Student: The target is a STAS domain-containing protein, or possibly a single domain of it, and the binder is a nanobody. Where does it sit?

Target sequence: MKFKIDTKEKILIVHPEIPRLDVNLSVEFARSITDLPELKDRNLILDMALVPEIDEAGLMAILTVYQQQYDSRQSCAITGLNNTLTGILRESYEDLNITPTLAEAIDIVMMESLERELMEGEEW

Starting nanobody: DVQLVESGGGLVQAGGSLRLSCAASGFTLSRYTMYWGRQAPGKGREWVSDIYARGGGTYYASSVKGRFTISRDNAKNTLYLQMNNLKPEDTALYYCVKIQFDAIGPPYPVWGQGTQVTVSS

Predicted starting complex, target first:
């Protein structure tokens, strides 16, 4: 699967470059991202701006990657979705980290990362 | 002004249950990771549980996992801690916490005043 990555100290930004995310690519999408060695100990941003078509299976693959980040005590944000796809996700998941811009996605995951560091790195 | 007010503590026999509440004001609770901590008499503070904002899940200290459940009601702007099968070692002042991010300066914790839980043998 074609994608570009941008690796920062605490963030991995993934830019999938595929014409359609559907049932045919959903498993590969999730595996390709979660198996990235650069993702270890990093928050994840999924920038979907270069994926013009996403069906229900594709949205479920995005949510699978999103939840796997939080299962690992890391954060995730999604950006680059159009209003229709955003609305579909928010019908079931009102409080997802979905942002209009990449800059907002970075801000949210960094805020959550700082919260974890402060609360887990401090003596209670 | 950000404010956290805990309630629901009390005296309960070992094996009993309590539900703690943390009423939040001055911010939207669902937008922040929320924490429960406790402090037993003569001991330091101890992390108990947290719930991530925006669907990020829940986490528990090993000493309470399987017995305690953190939750929130976003419509009521209230955080909860359901405590089941309570033990004498759960006796503590329980408090909720959030991290505050102001425009200037480092982030800092905001604490509630706490609610006392006493578990008798």
């Amino acid at each position: 699967m074609k994608f570009k990555i941008d690796t920062k100290e605490k963030i991995l930004i993934v830019h999938p470059e595929i014409p359609r995310l559907d049932v045919n690519l959903s498993v590969e999408f999730a595996r390709s991202i979660t198996d990235l060695p650069e993702l270890k100990d990093r928050n994840l941003i999924l920038d979907m701006a270069l994926v013009p078509e996403i069906d229900e299976a594709g949205l479920m693959a995005i949510l699978t990657v999103y939840q796997q980040q939080y299962d690992s005590r890391q954060s995730c944000a999604i950006t680059g979705l159009n209003n229709t796809l955003t609305g579909i996700l928010r019908e079931s998941y009102e409080d997802l980290n979905i942002t209009p811009t990449l800059a907002e996605a970075i801000d949210i995951v960094m805020m959550e990362s700082l919260e974890r560091e402060l609360m887990e790195g401090e003596e209670w | 002004d950000v404010q956290l007010v805990e309630s629901g503590g009390g005296l309960v026999q070992a094996g009993g249950s309590l539900r703690l509440s943390c009423a939040a004001s001055g911010f939207t609770l669902s937008r922040y990771t929320m924490y429960w901590g406790r402090q037993a008499p003569g001991k330091g503070r101890e992390w108990v549980s947290d719930i991530y904002a925006r669907g990020g899940g829940t986490y528990y200290a090993s000493s309470v996992k399987g017995r305690f459940t953190i939750s929130r009601d976003n419509a009521k702007n209230t955080l909860y801690l359901q405590m089941n099968n309570l033990k004498p070692e759960d006796t503590a002042l329980y408090y909720c916490v959030k991290i505050q991010f102001d425009a200037i300066g480092p982030p800092y914790p905001v604490w509630g005043q706490g609610t006392q839980v006493t578990v008798s043998s």

Tutor: On a largely helical surface. The target offers a helical stretch from Ile108 to Glu120, another bearing Tyr66, Gln67 and Tyr70, and loop residues including Arg73, Asp95, Asn97 and Trp124. Numbering is sequential along each chain and follows no antibody scheme. All the structures and outcomes we discuss are computed predictions, and none comes from an experiment. Each round is compared with the baseline, the best design so far.

Student: What does Val97→Arg do in the binder's CDR3?

Tutor: It ranks worse. Valine rests against the target's Met119 and Trp124, whereas the arginine variant has no reliable pose. A long, charged side chain probably suits these hydrophobic neighbours poorly.

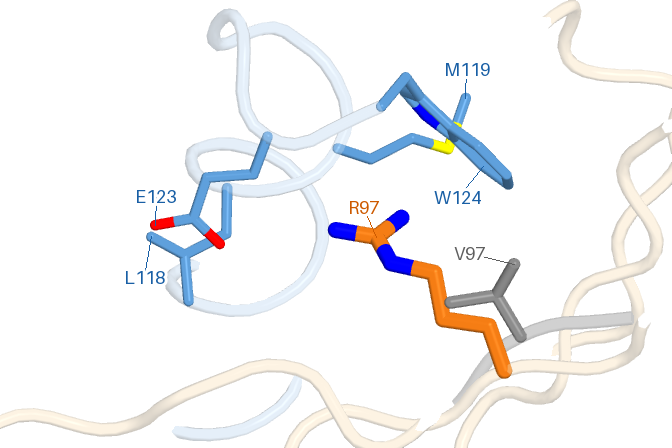
Val97→Arg, with the old side chain in gray, the new one in orange, and target residues including Met119 and Trp124 in blue. Throughout, dashed lines are the polar contacts of just the one model drawn; only those that persist from model to model count as bonds in the text.

Student: And Gly55→Ser, in CDR2?

Tutor: That is predicted to be very harmful. Glycine only grazes the target's Gln67 and Asp95, and the serine variant cannot be placed with confidence, so contacts don't explain the loss. The loop may need a backbone shape that glycine adopts more easily.

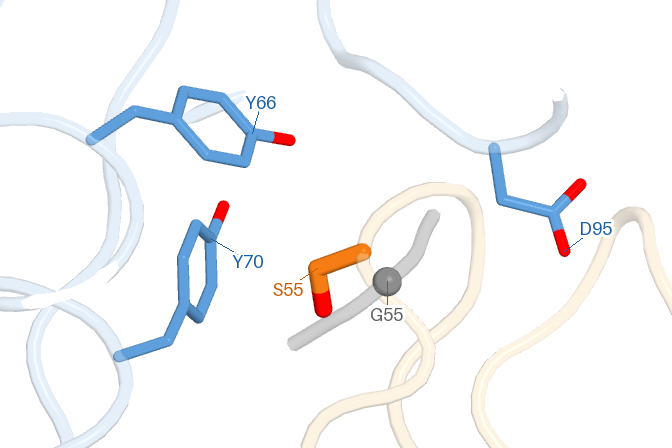
Gly55→Ser beside target Tyr66, Tyr70 and Asp95.

Student: How does Tyr59→Ser fare, further along CDR2?

Tutor: It ranks worse. Tyrosine hydrogen-bonds to the backbone of target Tyr70 and lies against target Arg73. The variant's pose is uncertain, but serine is presumably too short to do either job, despite keeping a hydroxyl.

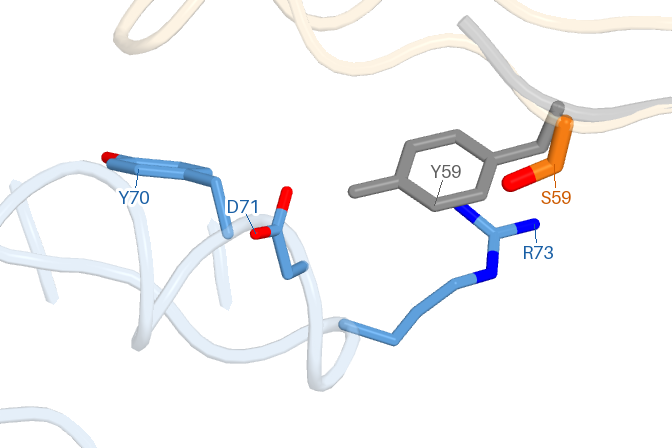
Tyr59→Ser laid onto the baseline's pose, with target Tyr70, Asp71 and Arg73.

Student: What about Tyr52→Glu, in the same loop?

Tutor: It is predicted to weaken binding greatly. Tyrosine contacts the target's Tyr70 and Arg116 and hydrogen-bonds to its Arg73 and Arg116. Glutamate might seem a natural partner for arginines, yet no dependable pose emerges, which suggests that opposite charge is not enough here.

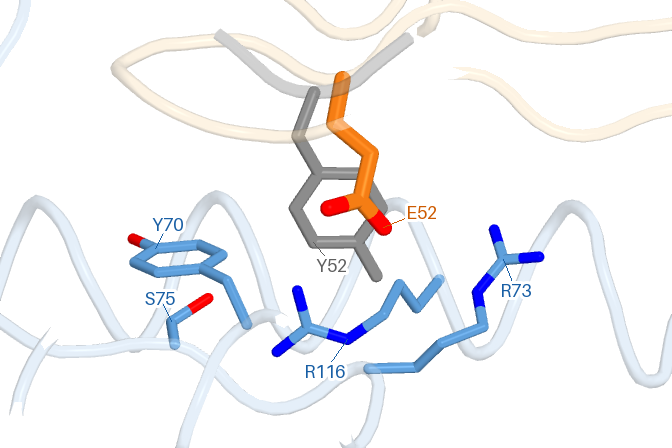
Tyr52→Glu among target Tyr70, Arg73 and Arg116.

Student: What happens with Tyr108→Arg in CDR3?

Tutor: The design ranks worse. Tyrosine merely brushes target Leu118, and the arginine variant has no trustworthy placement. So light a contact leaves the cause unclear.

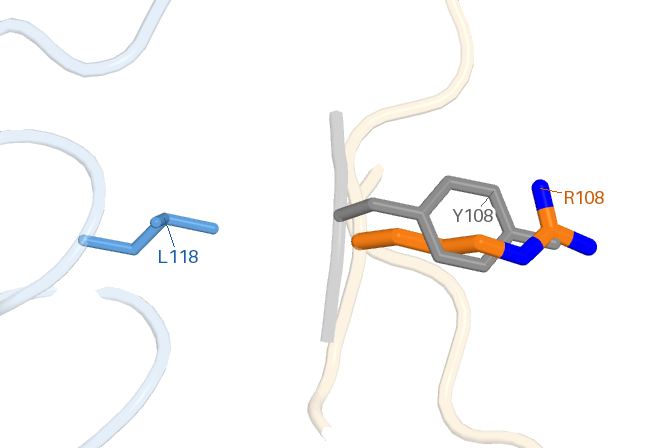
Tyr108→Arg next to target Leu118.

Student: And reversing a charge in CDR2, with Arg54→Glu?

Tutor: That ranks far worse. Arginine lies along the target's Asp95, Leu96 and Asn97, hydrogen-bonding to that asparagine, while its backbone bonds to target Tyr66. The variant has no convincing pose, though repulsion from the acidic Asp95 is a plausible cause.

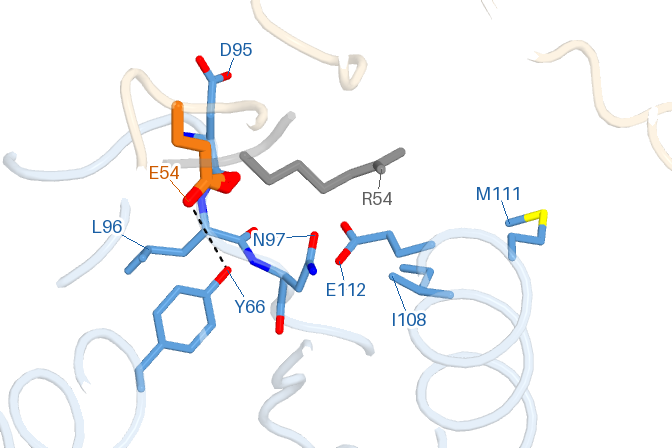
Arg54→Glu with target residues including Tyr66, Asp95, Asn97 and Glu112.

Student: What does Thr33→Arg do in CDR1?

Tutor: It is predicted to be very harmful. Threonine hydrogen-bonds to target Glu115. Arginine could in principle pair with that glutamate, but the complex is no longer confidently modelled, perhaps because there is too little room.

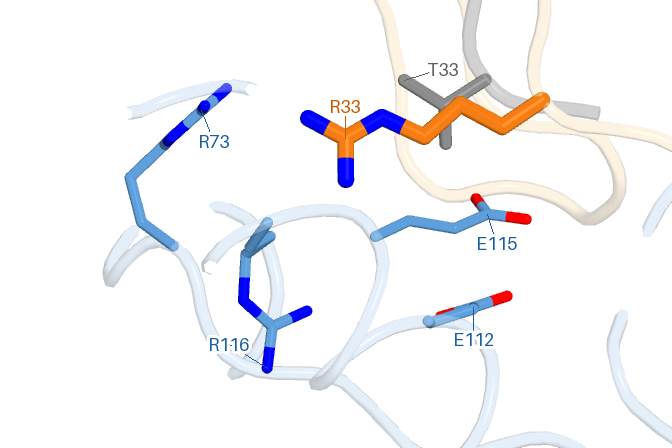
Thr33→Arg near target Glu112, Glu115 and Arg116.

Student: How about Ile99→Val in CDR3?

Tutor: It ranks better and becomes the baseline. Valine sits against the same target residues as isoleucine: Glu115, Leu118 and Met119. Elsewhere, binder Tyr52 loses its hydrogen bond to target Arg73. These contacts don't explain the gain, although the smaller branched side chain may fit the helix more comfortably.

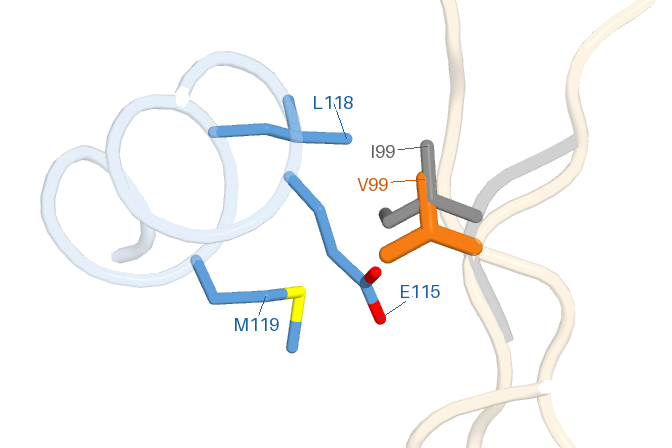
Ile99→Val against target Glu115, Leu118 and Met119.

Student: What comes of Tyr52→Arg + Arg54→Gly + Pro109→Ala, across CDR2 and CDR3?

Tutor: Together they rank worse. Arg52 gives up tyrosine's contacts with target Tyr70 and Arg116 and brings a positive charge close to target Arg73, which loses its salt bridge to binder Asp50. Gly54 keeps the backbone bond to target Tyr66 and adds one to Asp95, but lacks arginine's side-chain contacts, which in this baseline include a salt bridge to target Glu112. Ala109, like proline, only skims target Leu118.

New hydrogen bonds from binder Thr33 and Asn74 to target Glu115 and Asp95, respectively, evidently don't compensate. Charge repulsion may contribute, but no single substitution can be blamed.

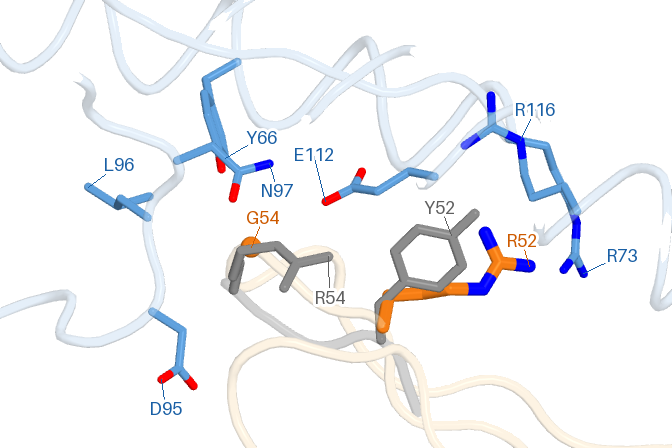
Tyr52→Arg + Arg54→Gly with target residues including Tyr66, Arg73, Asp95 and Glu112.

Student: And Arg54→Ile alone?

Tutor: It is predicted to weaken binding. Isoleucine touches the target's Tyr66, Asp95, Leu96 and Asn97, but the hydrogen bonds to Tyr66 and Asn97 and the salt bridge to Glu112 disappear. Hydrophobic contact alone seems a poor exchange in this polar patch.

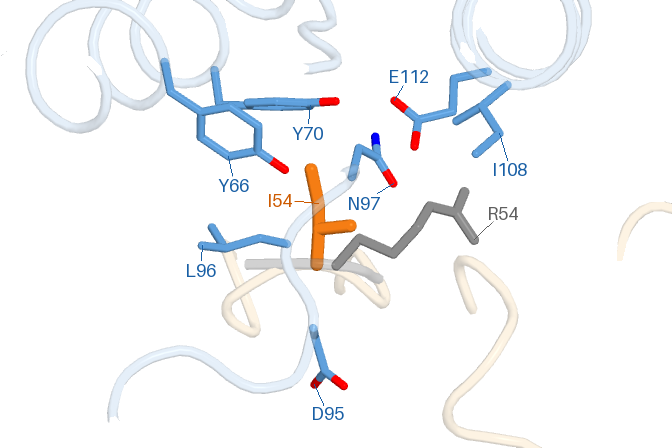
Arg54→Ile with target residues including Tyr66, Asp95, Leu96 and Asn97.

Student: What about Arg54→Asn?

Tutor: That ranks far better, and it joins Val99 in the baseline. Asparagine keeps the backbone bond to target Tyr66, hydrogen-bonds to the target's Tyr70 and Glu112, and nestles against its Tyr70 and Asn97. The salt bridge goes, as does the contact between binder Trp47 and target Trp124. A compact, neutral amide seems to fit these polar partners better than long arginine, acidic glutamate or nonpolar isoleucine.

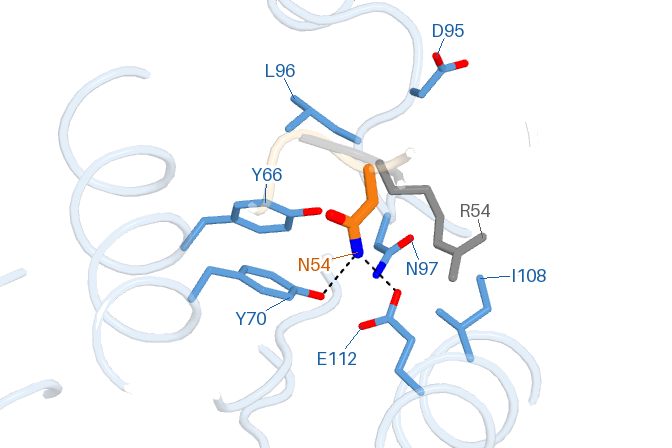
Arg54→Asn with target residues including Tyr66, Tyr70, Asn97 and Glu112.

Student: How does Tyr52→Glu fare on this baseline?

Tutor: Again it ranks far worse. Tyrosine here touches the target's Tyr70 and Glu112 and hydrogen-bonds to its Arg116. Glutamate keeps only the Tyr70 contact and forms a salt bridge with target Arg73. Binder Tyr35 and Trp47 gain some packing, while binder Phe101 loses target Leu114. One possibility is that another acid near target Glu112 costs more than the salt bridge returns.

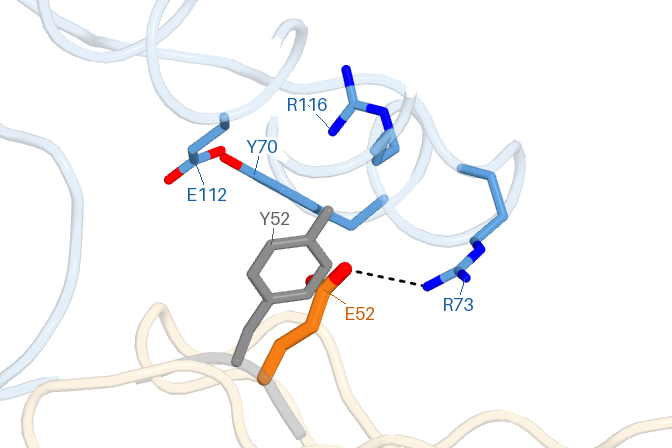
Tyr52→Glu beside target Tyr70, Arg73, Glu112 and Arg116.

Student: What comes of Tyr52→Thr + Ala53→Tyr + Phe101→His, across CDR2 and CDR3?

Tutor: The combination is predicted to be helpful, and all three enter the baseline. Thr52 gives up tyrosine's contacts and makes no lasting ones of its own. Where alanine hardly reaches target Asp95, Tyr53 hydrogen-bonds to the target's Asn97 and Glu112 and leans on its Met111 and Glu112. His101 keeps phenylalanine's contacts with target Met111 and Glu115, loses Leu114, and adds a hydrogen bond to Glu115.

Binder Trp47 also meets target Glu120, and the backbone of binder Gly56 bonds to target Gln67. Rings that both pack and donate hydrogen bonds plausibly suit this glutamate-rich helix, but the credit belongs to the set.

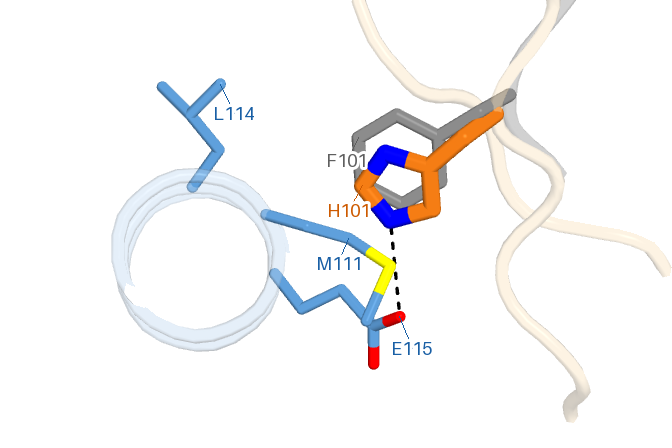
Phe101→His against target Met111, Leu114 and Glu115.

Student: And Gly56→Asn, in CDR2?

Tutor: It ranks worse. Asparagine retains the backbone bond to target Gln67, hydrogen-bonds to target Tyr66, and contacts both Tyr66 and Tyr70. However, binder Asn54 loses its hydrogen bonds to those same tyrosines. That disruption may outweigh the additions, even though Asn54 now touches target Asp95 and binder Asp50 is no longer close to the like-charged target Glu120.

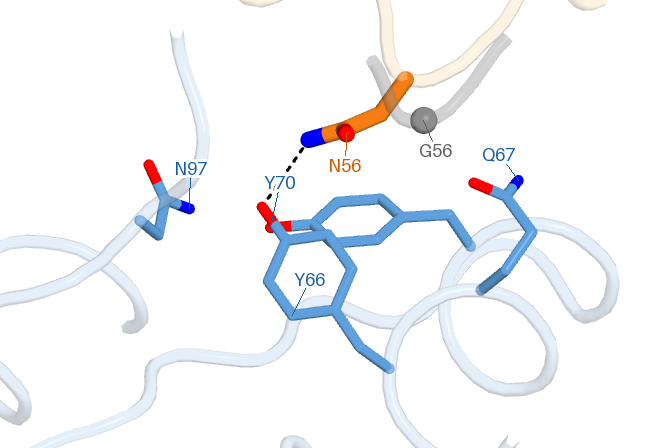
Gly56→Asn near target Tyr66, Gln67 and Tyr70.

Student: What does Tyr35→Arg do in CDR1?

Tutor: It is predicted to weaken binding sharply. In the baseline, tyrosine hydrogen-bonds to target Glu115 and presses against target Met119. The variant's placement is unreliable, but a flexible, charged chain probably cannot replace a ring that serves both a polar and a hydrophobic neighbour.

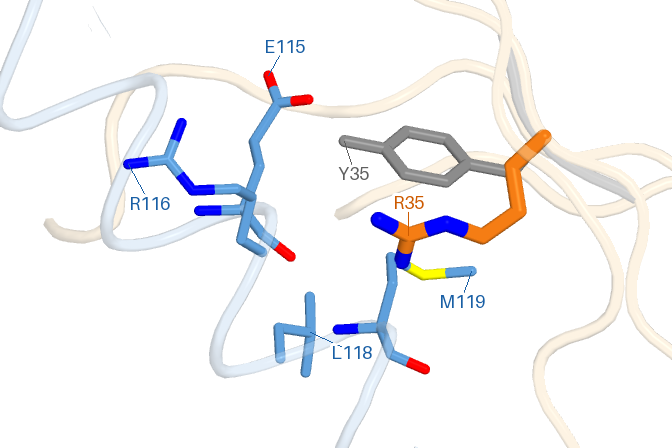
Tyr35→Arg laid onto the baseline's pose, with target residues including Glu115 and Met119.

Student: How about Thr33→His, nearby?

Tutor: That is predicted to be harmful. Threonine by now has only a glancing contact with target Glu115. Histidine reaches target Glu112, touching it and forming a hydrogen bond, while binder Tyr53 loses both of those interactions. The two rings appear to compete for one partner.

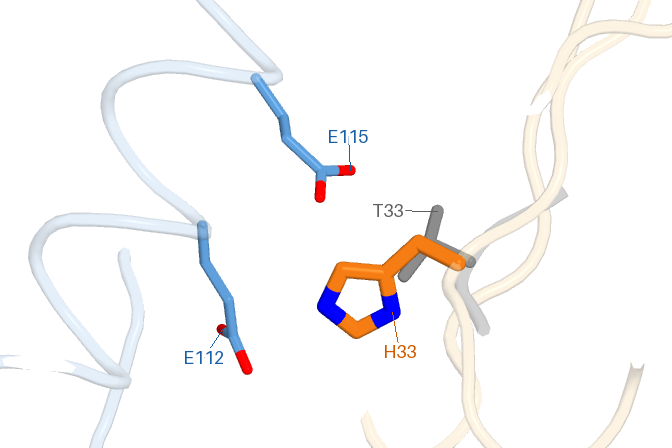
Thr33→His beside target Glu112 and Glu115.

Student: And Tyr108→Phe, in CDR3?

Tutor: It is predicted to be harmless, ranking about the same, so the baseline keeps tyrosine. Either ring just brushes target Leu118. The hydroxyl seems dispensable, although the earlier arginine result shows that not every side chain is tolerated.

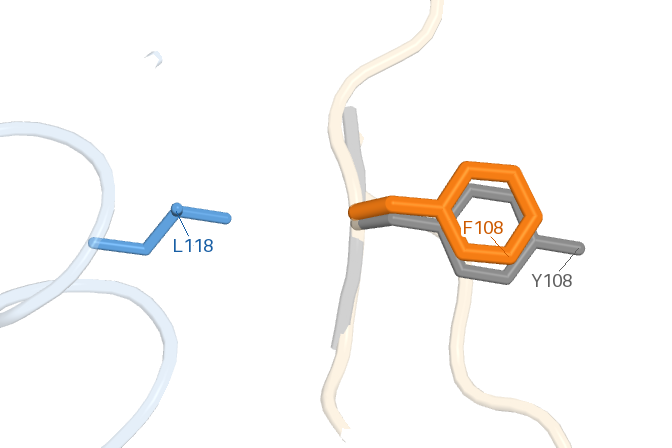
Tyr108→Phe next to target Leu118.

Student: What about its neighbour, Pro109→Tyr?

Tutor: The design ranks far worse. Proline rests on target Trp124 in this baseline, and the tyrosine variant yields no credible pose. The larger residue may crowd that tryptophan, or the loop may miss proline's rigidity.

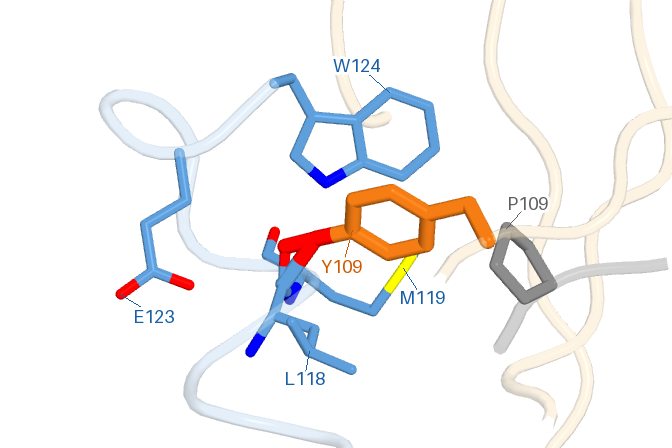
Pro109→Tyr with target Leu118, Met119, Glu123 and Trp124.

Student: Which design ranks best overall?

Tutor: The one carrying Tyr52→Thr + Ala53→Tyr + Arg54→Asn + Ile99→Val + Phe101→His. It ranks far better than the start, and its interface is predicted with confidence.

Its sequence is: DVQLVESGGGLVQAGGSLRLSCAASGFTLSRYTMYWGRQAPGKGREWVSDITYNGGGTYYASSVKGRFTISRDNAKNTLYLQMNNLKPEDTALYYCVKVQHDAIGPPYPVWGQGTQVTVSS

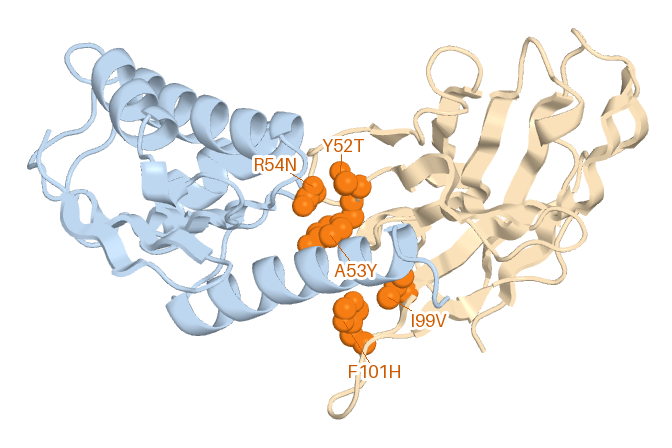
The whole final complex, with the target in pale blue, the binder in pale orange, and side chains that differ from the start as orange spheres.

Student: So what does this target want from a binder?

Tutor: The predictions favor hydrophobic cover over the target's Leu118, Met119 and Trp124. The binder supplies it with compact Val97, Val99 and Pro109, helped by framework Arg45 and Trp111 against the tryptophan. Around the target's Met111, Glu112 and Glu115, they favor rings that also hydrogen-bond: binder Tyr35, Tyr53 and His101, the latter two assessed only together with Thr52.

Near the target's Tyr66, Tyr70 and Arg73, they favor a small neutral amide at binder position 54, glycines at 55 and 56, and tyrosine at 59, with binder Asp50 providing a salt bridge to Arg73.

They disfavor glutamate at binder positions 52 and 54, arginine at 35, 97 and 108, and bulky side chains at 33 and 109. They also count against adding a hydrogen bond that takes a partner away from a well-placed neighbour.